Fitting a Helical Minibinder to the GlcG Protein

The site chosen on the target, the GlcG protein, posed a problem of mixed chemistry. Nonpolar side chains lay among acids, amides and a lysine, spread over helices and loops. A partner for such a surface has to cover its greasy parts without stranding polar groups away from water.

The target had this sequence: MKTLSFFFGASILALASSSAFAATHQQLDNAQALQVISSVKASLAAQKSFGCVAVVDVSGTLLAFERLDGAPLGCVDASIGKARTSALYRAPSVKFMERLQKGENTVLEIPHAVALGGGYPLTLNGEVVGAVGVSTPVQALDNQASETAAQALK

The starting design, a 90-residue minibinder, had this one: GVDMDRKIFLEYESKFVKQFKIVYDLLNDGDLDELTKEMGEMVKIFGIVAKYAGRVMASNDRKKARSARRRLRVREIILLEQLGKYLSKL

All structures and binding effects described here were predicted by computation, and none was measured. Each step mutated the best design so far, called the baseline.

The first step changed binder Ile77 to Phe and Ile78 to Leu, both in the third helix. Ile77 had rested against target Asp77, Ala78 and Val114, and Ile78 against target Leu116. Introduced together, the mutations were a large setback for predicted binding. The variant could not be placed reliably on the target. The bulkier ring or the altered branching may have spoiled a close fit, but their effects could not be separated.

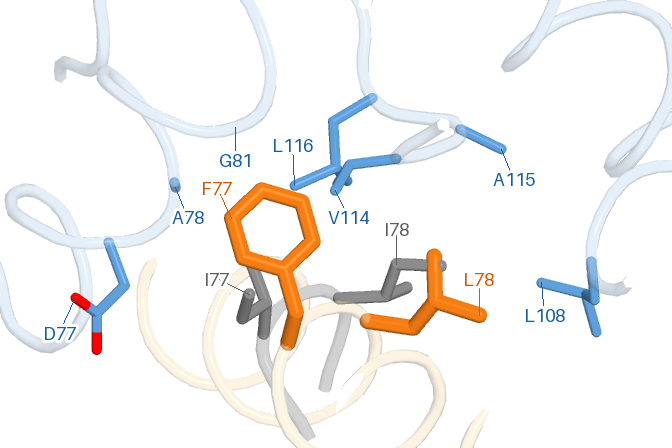
Binder Ile77 to Phe and Ile78 to Leu are overlaid on the baseline pose, with old side chains gray, new ones orange, and target residues, including Asp77, Ala78, Val114 and Leu116, blue. Dashes in these pictures mark polar contacts in a single prediction; some don't hold up in repeat predictions, and the text doesn't count them.

Next, binder Lys85 was changed to Asn. This third-helix lysine had formed a salt bridge with target Asp142, hydrogen-bonded to the backbone of Thr136 and touched Pro137 and Gln139, while lying near the target's like-charged Lys82. Carrying Asn85, the binder was predicted to bind worse than the baseline. Of those contacts only Pro137 remained, although binder Val74 now met target Val114. The short, neutral amide probably could not replace the lysine's polar bonds.

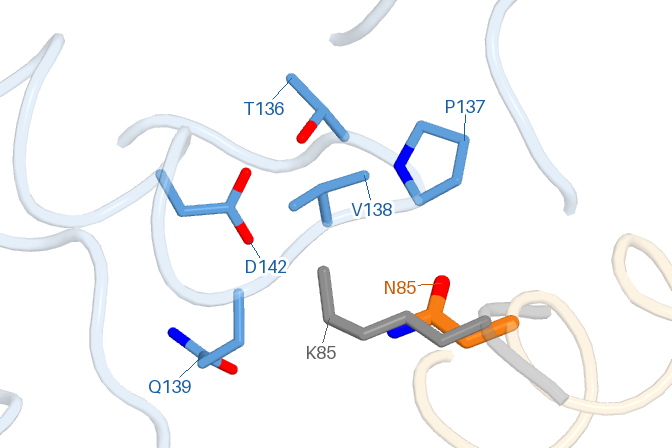
Binder Lys85 to Asn is shown with target Thr136, Pro137, Gln139 and Asp142.

Binder Glu76 to Arg reversed a third-helix charge that had no lasting contact with the target. The variant's predicted affinity stayed about level with the baseline, and the mutation was not kept. The arginine found no steady partner either. Elsewhere, binder Val74 reached target Val114 and binder Arg73 lost its salt bridge to target Asp77, with little apparent net effect.

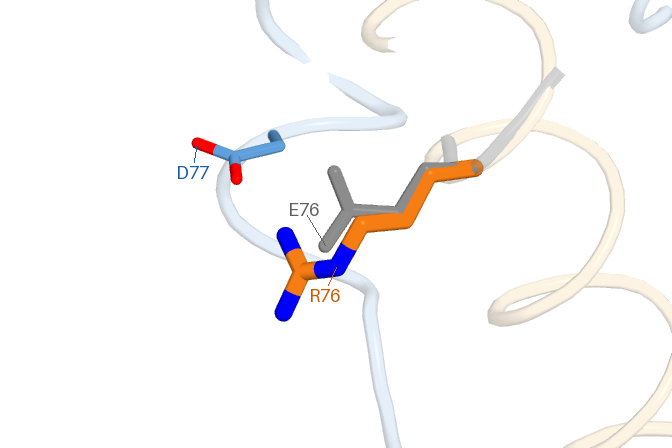
Binder Glu76 to Arg is shown with target Asp77.

Binder Arg71, in the same helix, had lain against target Glu109 and formed a salt bridge with it. For Arg71 to Leu, the computed verdict on binding was strongly unfavorable. No dependable bound arrangement emerged. Leucine cannot pair with a carboxylate, so the ion pair may have been helping to locate the helix.

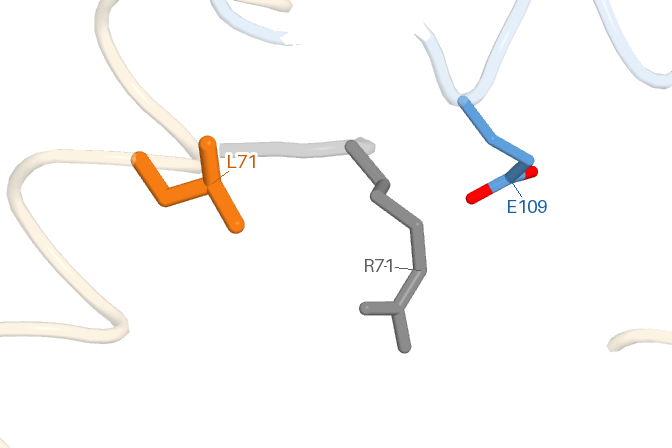
Binder Arg71 to Leu is overlaid on the baseline pose beside target Glu109.

The following step combined binder Tyr24 to Ser with Lys85 to Arg. The tyrosine, in the first helix, had touched target Leu100, while the lysine had engaged target Asp142 and the neighboring loop. The pair amounted to a predicted regression from the baseline. Ser24 made no steady contact, whereas Arg85 preserved the lysine's contacts and added a hydrogen bond to target Gln139. Loss of the aromatic packing was a plausible cause, though neither mutation was tested alone.

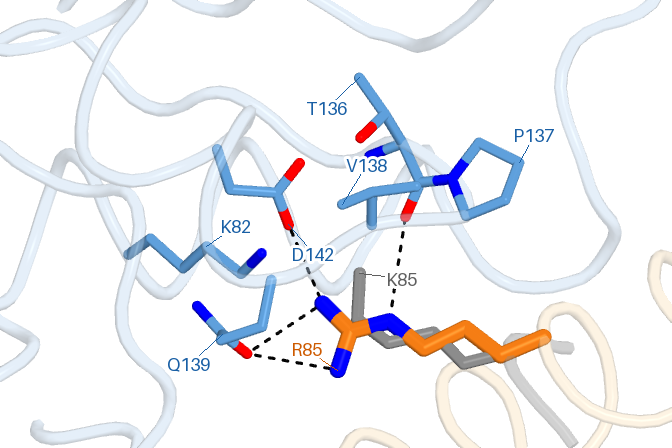
Binder Lys85 to Arg is shown with target Lys82, Thr136, Pro137, Gln139 and Asp142.

Binder Ile78 to Val and Leu83 to Met altered third-helix residues that had touched target Leu116 and Leu73, respectively. In this binder, the mutations were neutral for predicted binding and were not retained. Both new side chains kept the same partners, and binder Val74 met target Val114. These nonpolar contacts apparently tolerated modest changes in size.

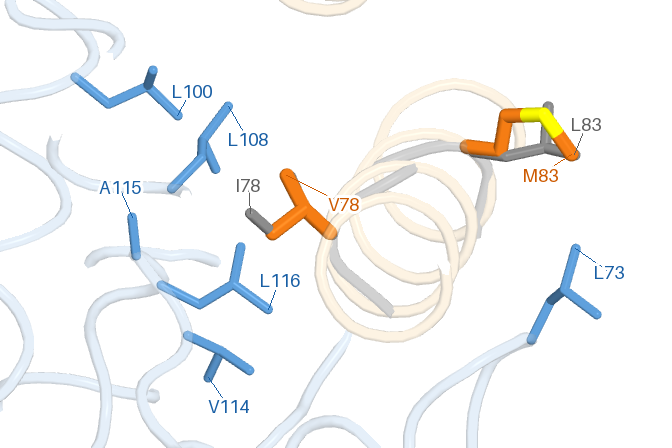
Binder Ile78 to Val and Leu83 to Met appear with target Leu73, Val114 and Leu116.

Binder Lys85 to Glu reversed the charge that had paired with target Asp142 and sat near target Lys82. With the glutamate, the binder was expected to bind far worse than the baseline. Its position on the target became uncertain. Repulsion from Asp142 and loss of a hydrogen-bond donor probably outweighed any attraction to Lys82.

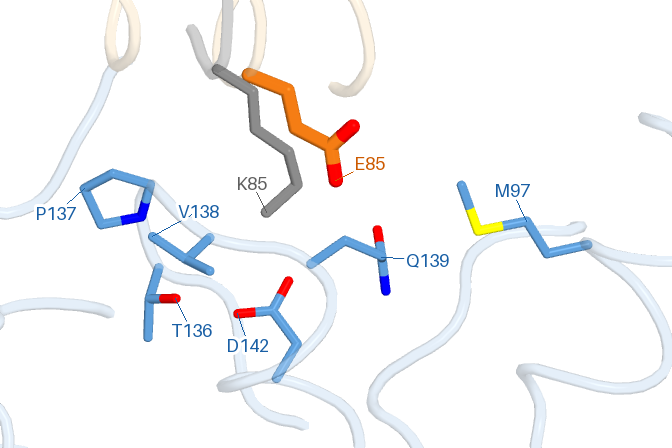
Binder Lys85 to Glu is overlaid on the baseline pose near target Thr136, Gln139 and Asp142.

Binder Ile78 to Ser placed a small hydroxyl-bearing side chain where isoleucine had covered target Leu116. The variant's modelled affinity sank far below the baseline, and no trustworthy complex was obtained. Since valine had been tolerated here in a paired change, the position seemed to need a suitably shaped nonpolar group more than isoleucine itself.

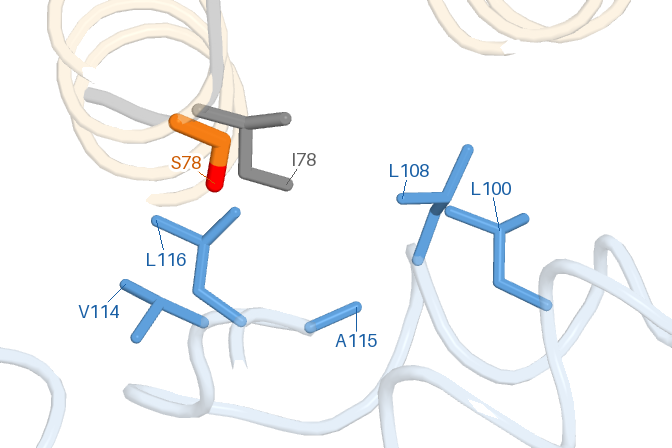
Binder Ile78 to Ser is shown with target Leu100, Leu108, Val114 and Leu116.

Binder Lys85 to Thr put a short, branched residue in place of the partner of target Thr136 and Asp142. The predicted verdict was strongly unfavorable. Threonine only grazed target Pro137, and binder Arg75 lost its packing against target Leu108. New contacts elsewhere, with target His112, Val114 and Leu116, did not compensate. As with asparagine, missing reach and charge were the likely cause.

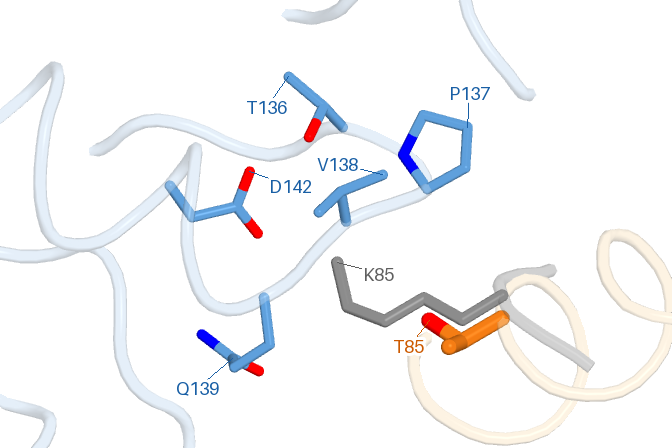
Binder Lys85 to Thr is shown with target Thr136, Pro137, Gln139 and Asp142.

Binder Glu81, in the third helix, was then changed to Tyr. It had fitted against target Ala78 and Leu116, paired with Lys82 and hydrogen-bonded to Ser135, close to the target's like-charged Asp142. The result was a large computed regression from the baseline. With no reliable placement of the variant, either crowding by the ring or loss of the polar bonds could have been responsible.

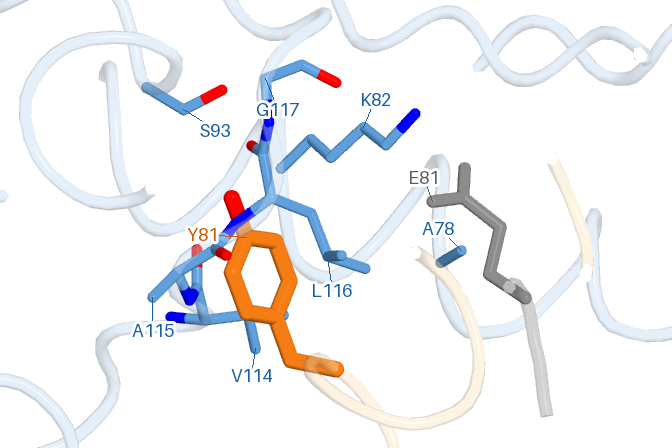
Binder Glu81 to Tyr is overlaid on the baseline pose near target Ala78, Lys82 and Leu116.

Binder Phe20 to Trp came together with Lys37 to Arg. The phenylalanine, in the first helix, had touched target Leu108, and the lysine, in the second, had no steady target contact. Introduced into the binder, the pair improved predicted binding, and this design became the baseline. Trp20 still lay against Leu108, Arg37 remained unengaged, and binder Gln82 gained contact with target Leu116. The broader ring might have improved packing, but the step did not isolate it.

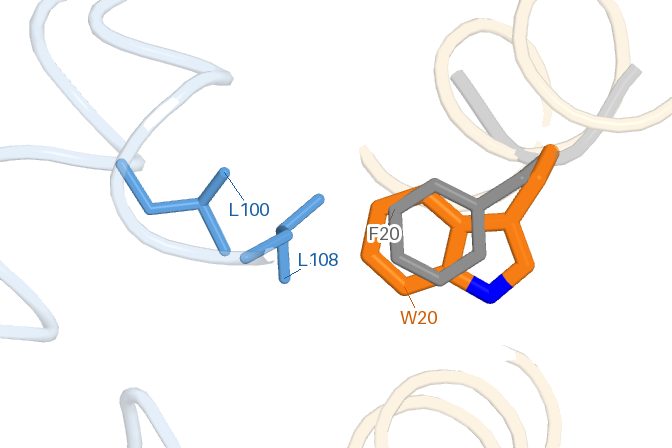
Binder Phe20 to Trp is shown with target Leu100 and Leu108.

Binder Arg6 to Tyr changed a first-helix residue with no persistent target contact. Carrying Tyr6, the binder was predicted to bind better than the baseline, and the mutation was kept. The tyrosine made no steady contact either, yet the interface shifted. Binder Trp20 moved from target Leu108 to Met97 and Leu100, and binder Val17 took up Leu108. Binder Tyr24 left target Leu100, and binder Arg75 lost its salt bridge to target Glu109. The effect was presumably indirect, and the contacts did not reveal its origin.

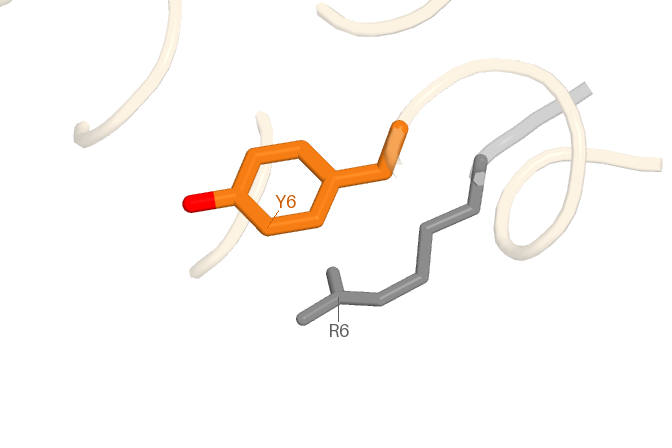
Binder Arg6 to Tyr is shown with the old binder overlaid on the new pose and no target residue near enough to draw.

Binder Leu87 to Glu introduced an acid late in the third helix, where leucine had only brushed target Leu73. Predicted affinity remained about level, so the baseline stood. The glutamate also just brushed Leu73, while binder Leu83 lost contact with that residue and binder Arg71 gained target Leu108. A position this peripheral could probably keep its charge in water.

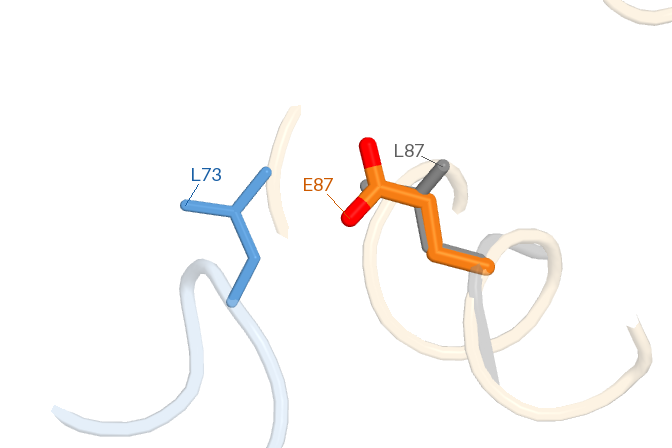
Binder Leu87 to Glu is shown with target Leu73.

The next step joined binder Trp20 to Phe with Val74 to His. The tryptophan had contacted target Met97, Leu100, Ala115 and Leu116, and the third-helix valine target His112 and Val114. For this pair, the modelled verdict was strongly unfavorable. His74 touched target Leu108, Val114 and Ala115, hydrogen-bonding to the backbone of Leu108 and Ala115, and nearby binder residues gained contacts with target Glu109. However, Phe20 had no steady partner, and binder Val17, Tyr24 and Leu27 lost contacts too. Accommodating the histidine may have pried the first helix away, although the two mutations were confounded.

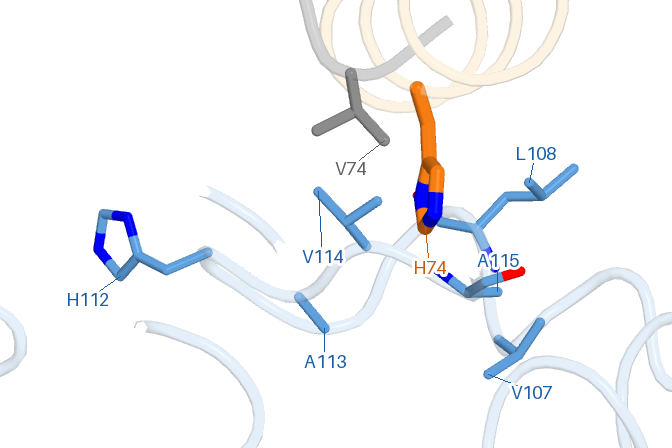
Binder Val74 to His is shown with target Leu108, His112, Val114 and Ala115.

Binder Arg70 to Leu replaced a third-helix side chain that had leaned on target Pro111 and His112. The prediction showed essentially no change from the baseline, which was retained. Leucine touched the same residues, suggesting that this contact did not depend on charge.

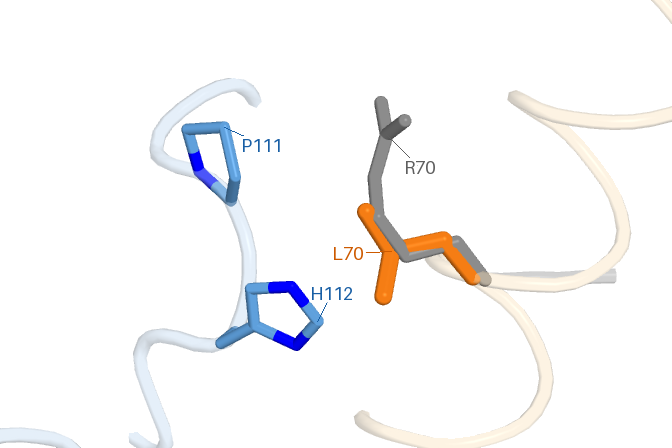
Binder Arg70 to Leu is shown with target Pro111 and His112.

Binder Arg75, also in the third helix, was changed to Met. In the baseline it had rested on target Leu108 and hydrogen-bonded to that residue's backbone. In this binder, the mutation was an improvement for predicted binding and was carried forward. Methionine kept the packing without the hydrogen bond. Binder Ser14 and Ser67 gained hydrogen bonds to target Asn105 and Glu109, respectively, and binder Trp20 exchanged target Ala115 for Gln101. Binder Val17 and Val74 lost their respective contacts with target Leu108 and His112. With the arginine's original salt bridge already gone, a flexible nonpolar chain may have suited Leu108 better, though the wider adjustments could also have contributed.

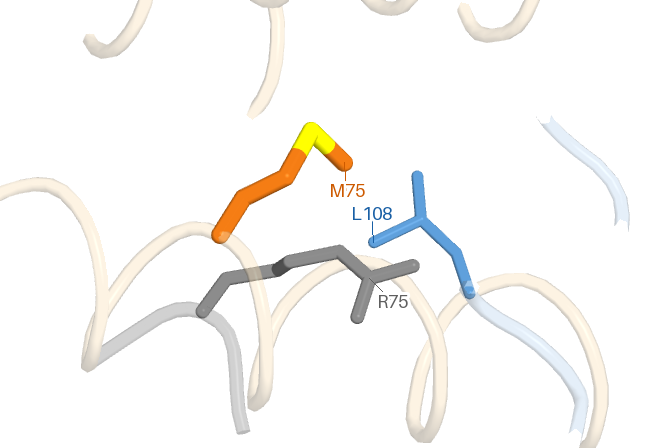
Binder Arg75 to Met is shown with target Leu108.

Binder Glu81 to Ala shortened the side chain that had bonded to target Lys82 and Ser135 and lain against Ala78 and Leu116. With alanine there, the binder was expected to bind much like the baseline, and the mutation was not adopted. The methyl group only skimmed target Leu73, Gly74, Ala78 and Leu116. The glutamate's bonds may have been offset by the cost of shedding water and approaching target Asp142. This made crowding the likelier explanation for the earlier tyrosine result.

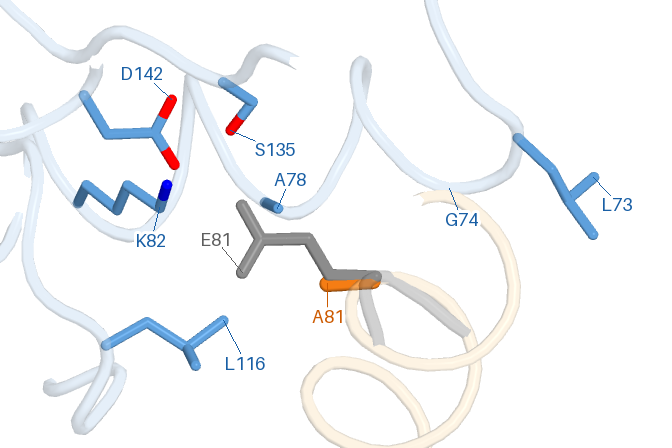
Binder Glu81 to Ala is shown with target Ala78, Lys82, Leu116, Ser135 and Asp142.

Binder Trp20 to Phe was then made alone, replacing a ring that had touched target Met97, Leu100 and Gln101. The variant's computed affinity stayed about level with the baseline, which kept its tryptophan. Phenylalanine held the same partners and added target Leu116. Either ring therefore seemed adequate in this setting. That cast suspicion on His74 in the earlier pairing and cautioned against crediting tryptophan alone for the gain made with Arg37.

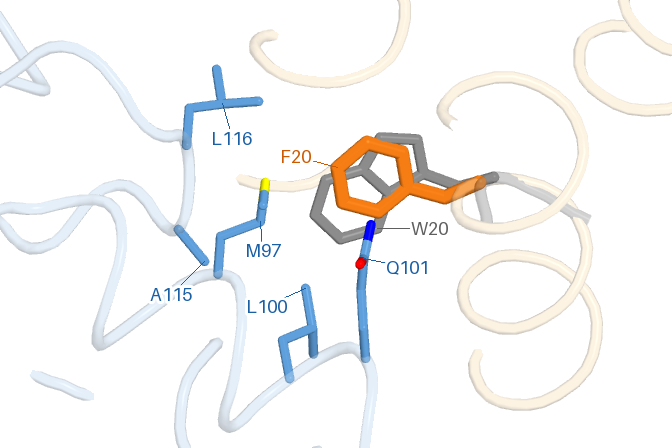
Binder Trp20 to Phe is shown with target Met97, Leu100, Gln101 and Leu116.

The best design overall carried Arg6 to Tyr, Phe20 to Trp, Lys37 to Arg and Arg75 to Met. Its interface was modelled with confidence, and it was predicted to bind far better than the starting design.

Its sequence was: GVDMDYKIFLEYESKFVKQWKIVYDLLNDGDLDELTREMGEMVKIFGIVAKYAGRVMASNDRKKARSARRRLRVMEIILLEQLGKYLSKL

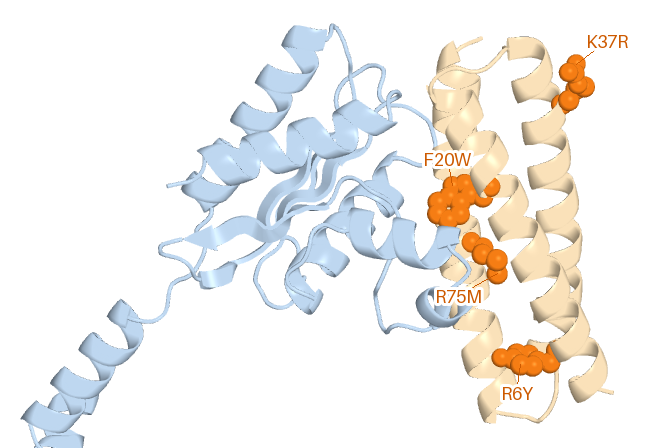
The whole final complex is shown with the target pale blue, the binder pale orange, and side chains that differ from the start as orange spheres.

Taken together, the predictions favored a third helix with nonpolar packing flanked by long, positive side chains: binder Arg71 at target Glu109, and binder Lys85 at target Asp142 and the Thr136 backbone. Between them, they favored branched aliphatic residues at binder positions 74, 77 and 78, facing target Leu108, Val114 and Leu116, and methionine at 75 against Leu108. The first helix completed the interface, with Trp or Phe at binder position 20 against target Met97 and Leu100, and binder Tyr24 against target Met97 and Gln139. Tyrosine at binder position 6 was favored without any steady contact.

The predictions argued against leucine at binder position 71, short or acidic residues at 85, a small polar residue at 78 and a bulky ring at 81, where either glutamate or alanine served. From paired mutations only, they also cautioned against rings at 74 and 77 and against trimming Tyr24. Binder positions 70, 76 and 87 accepted changes of charge with little predicted effect.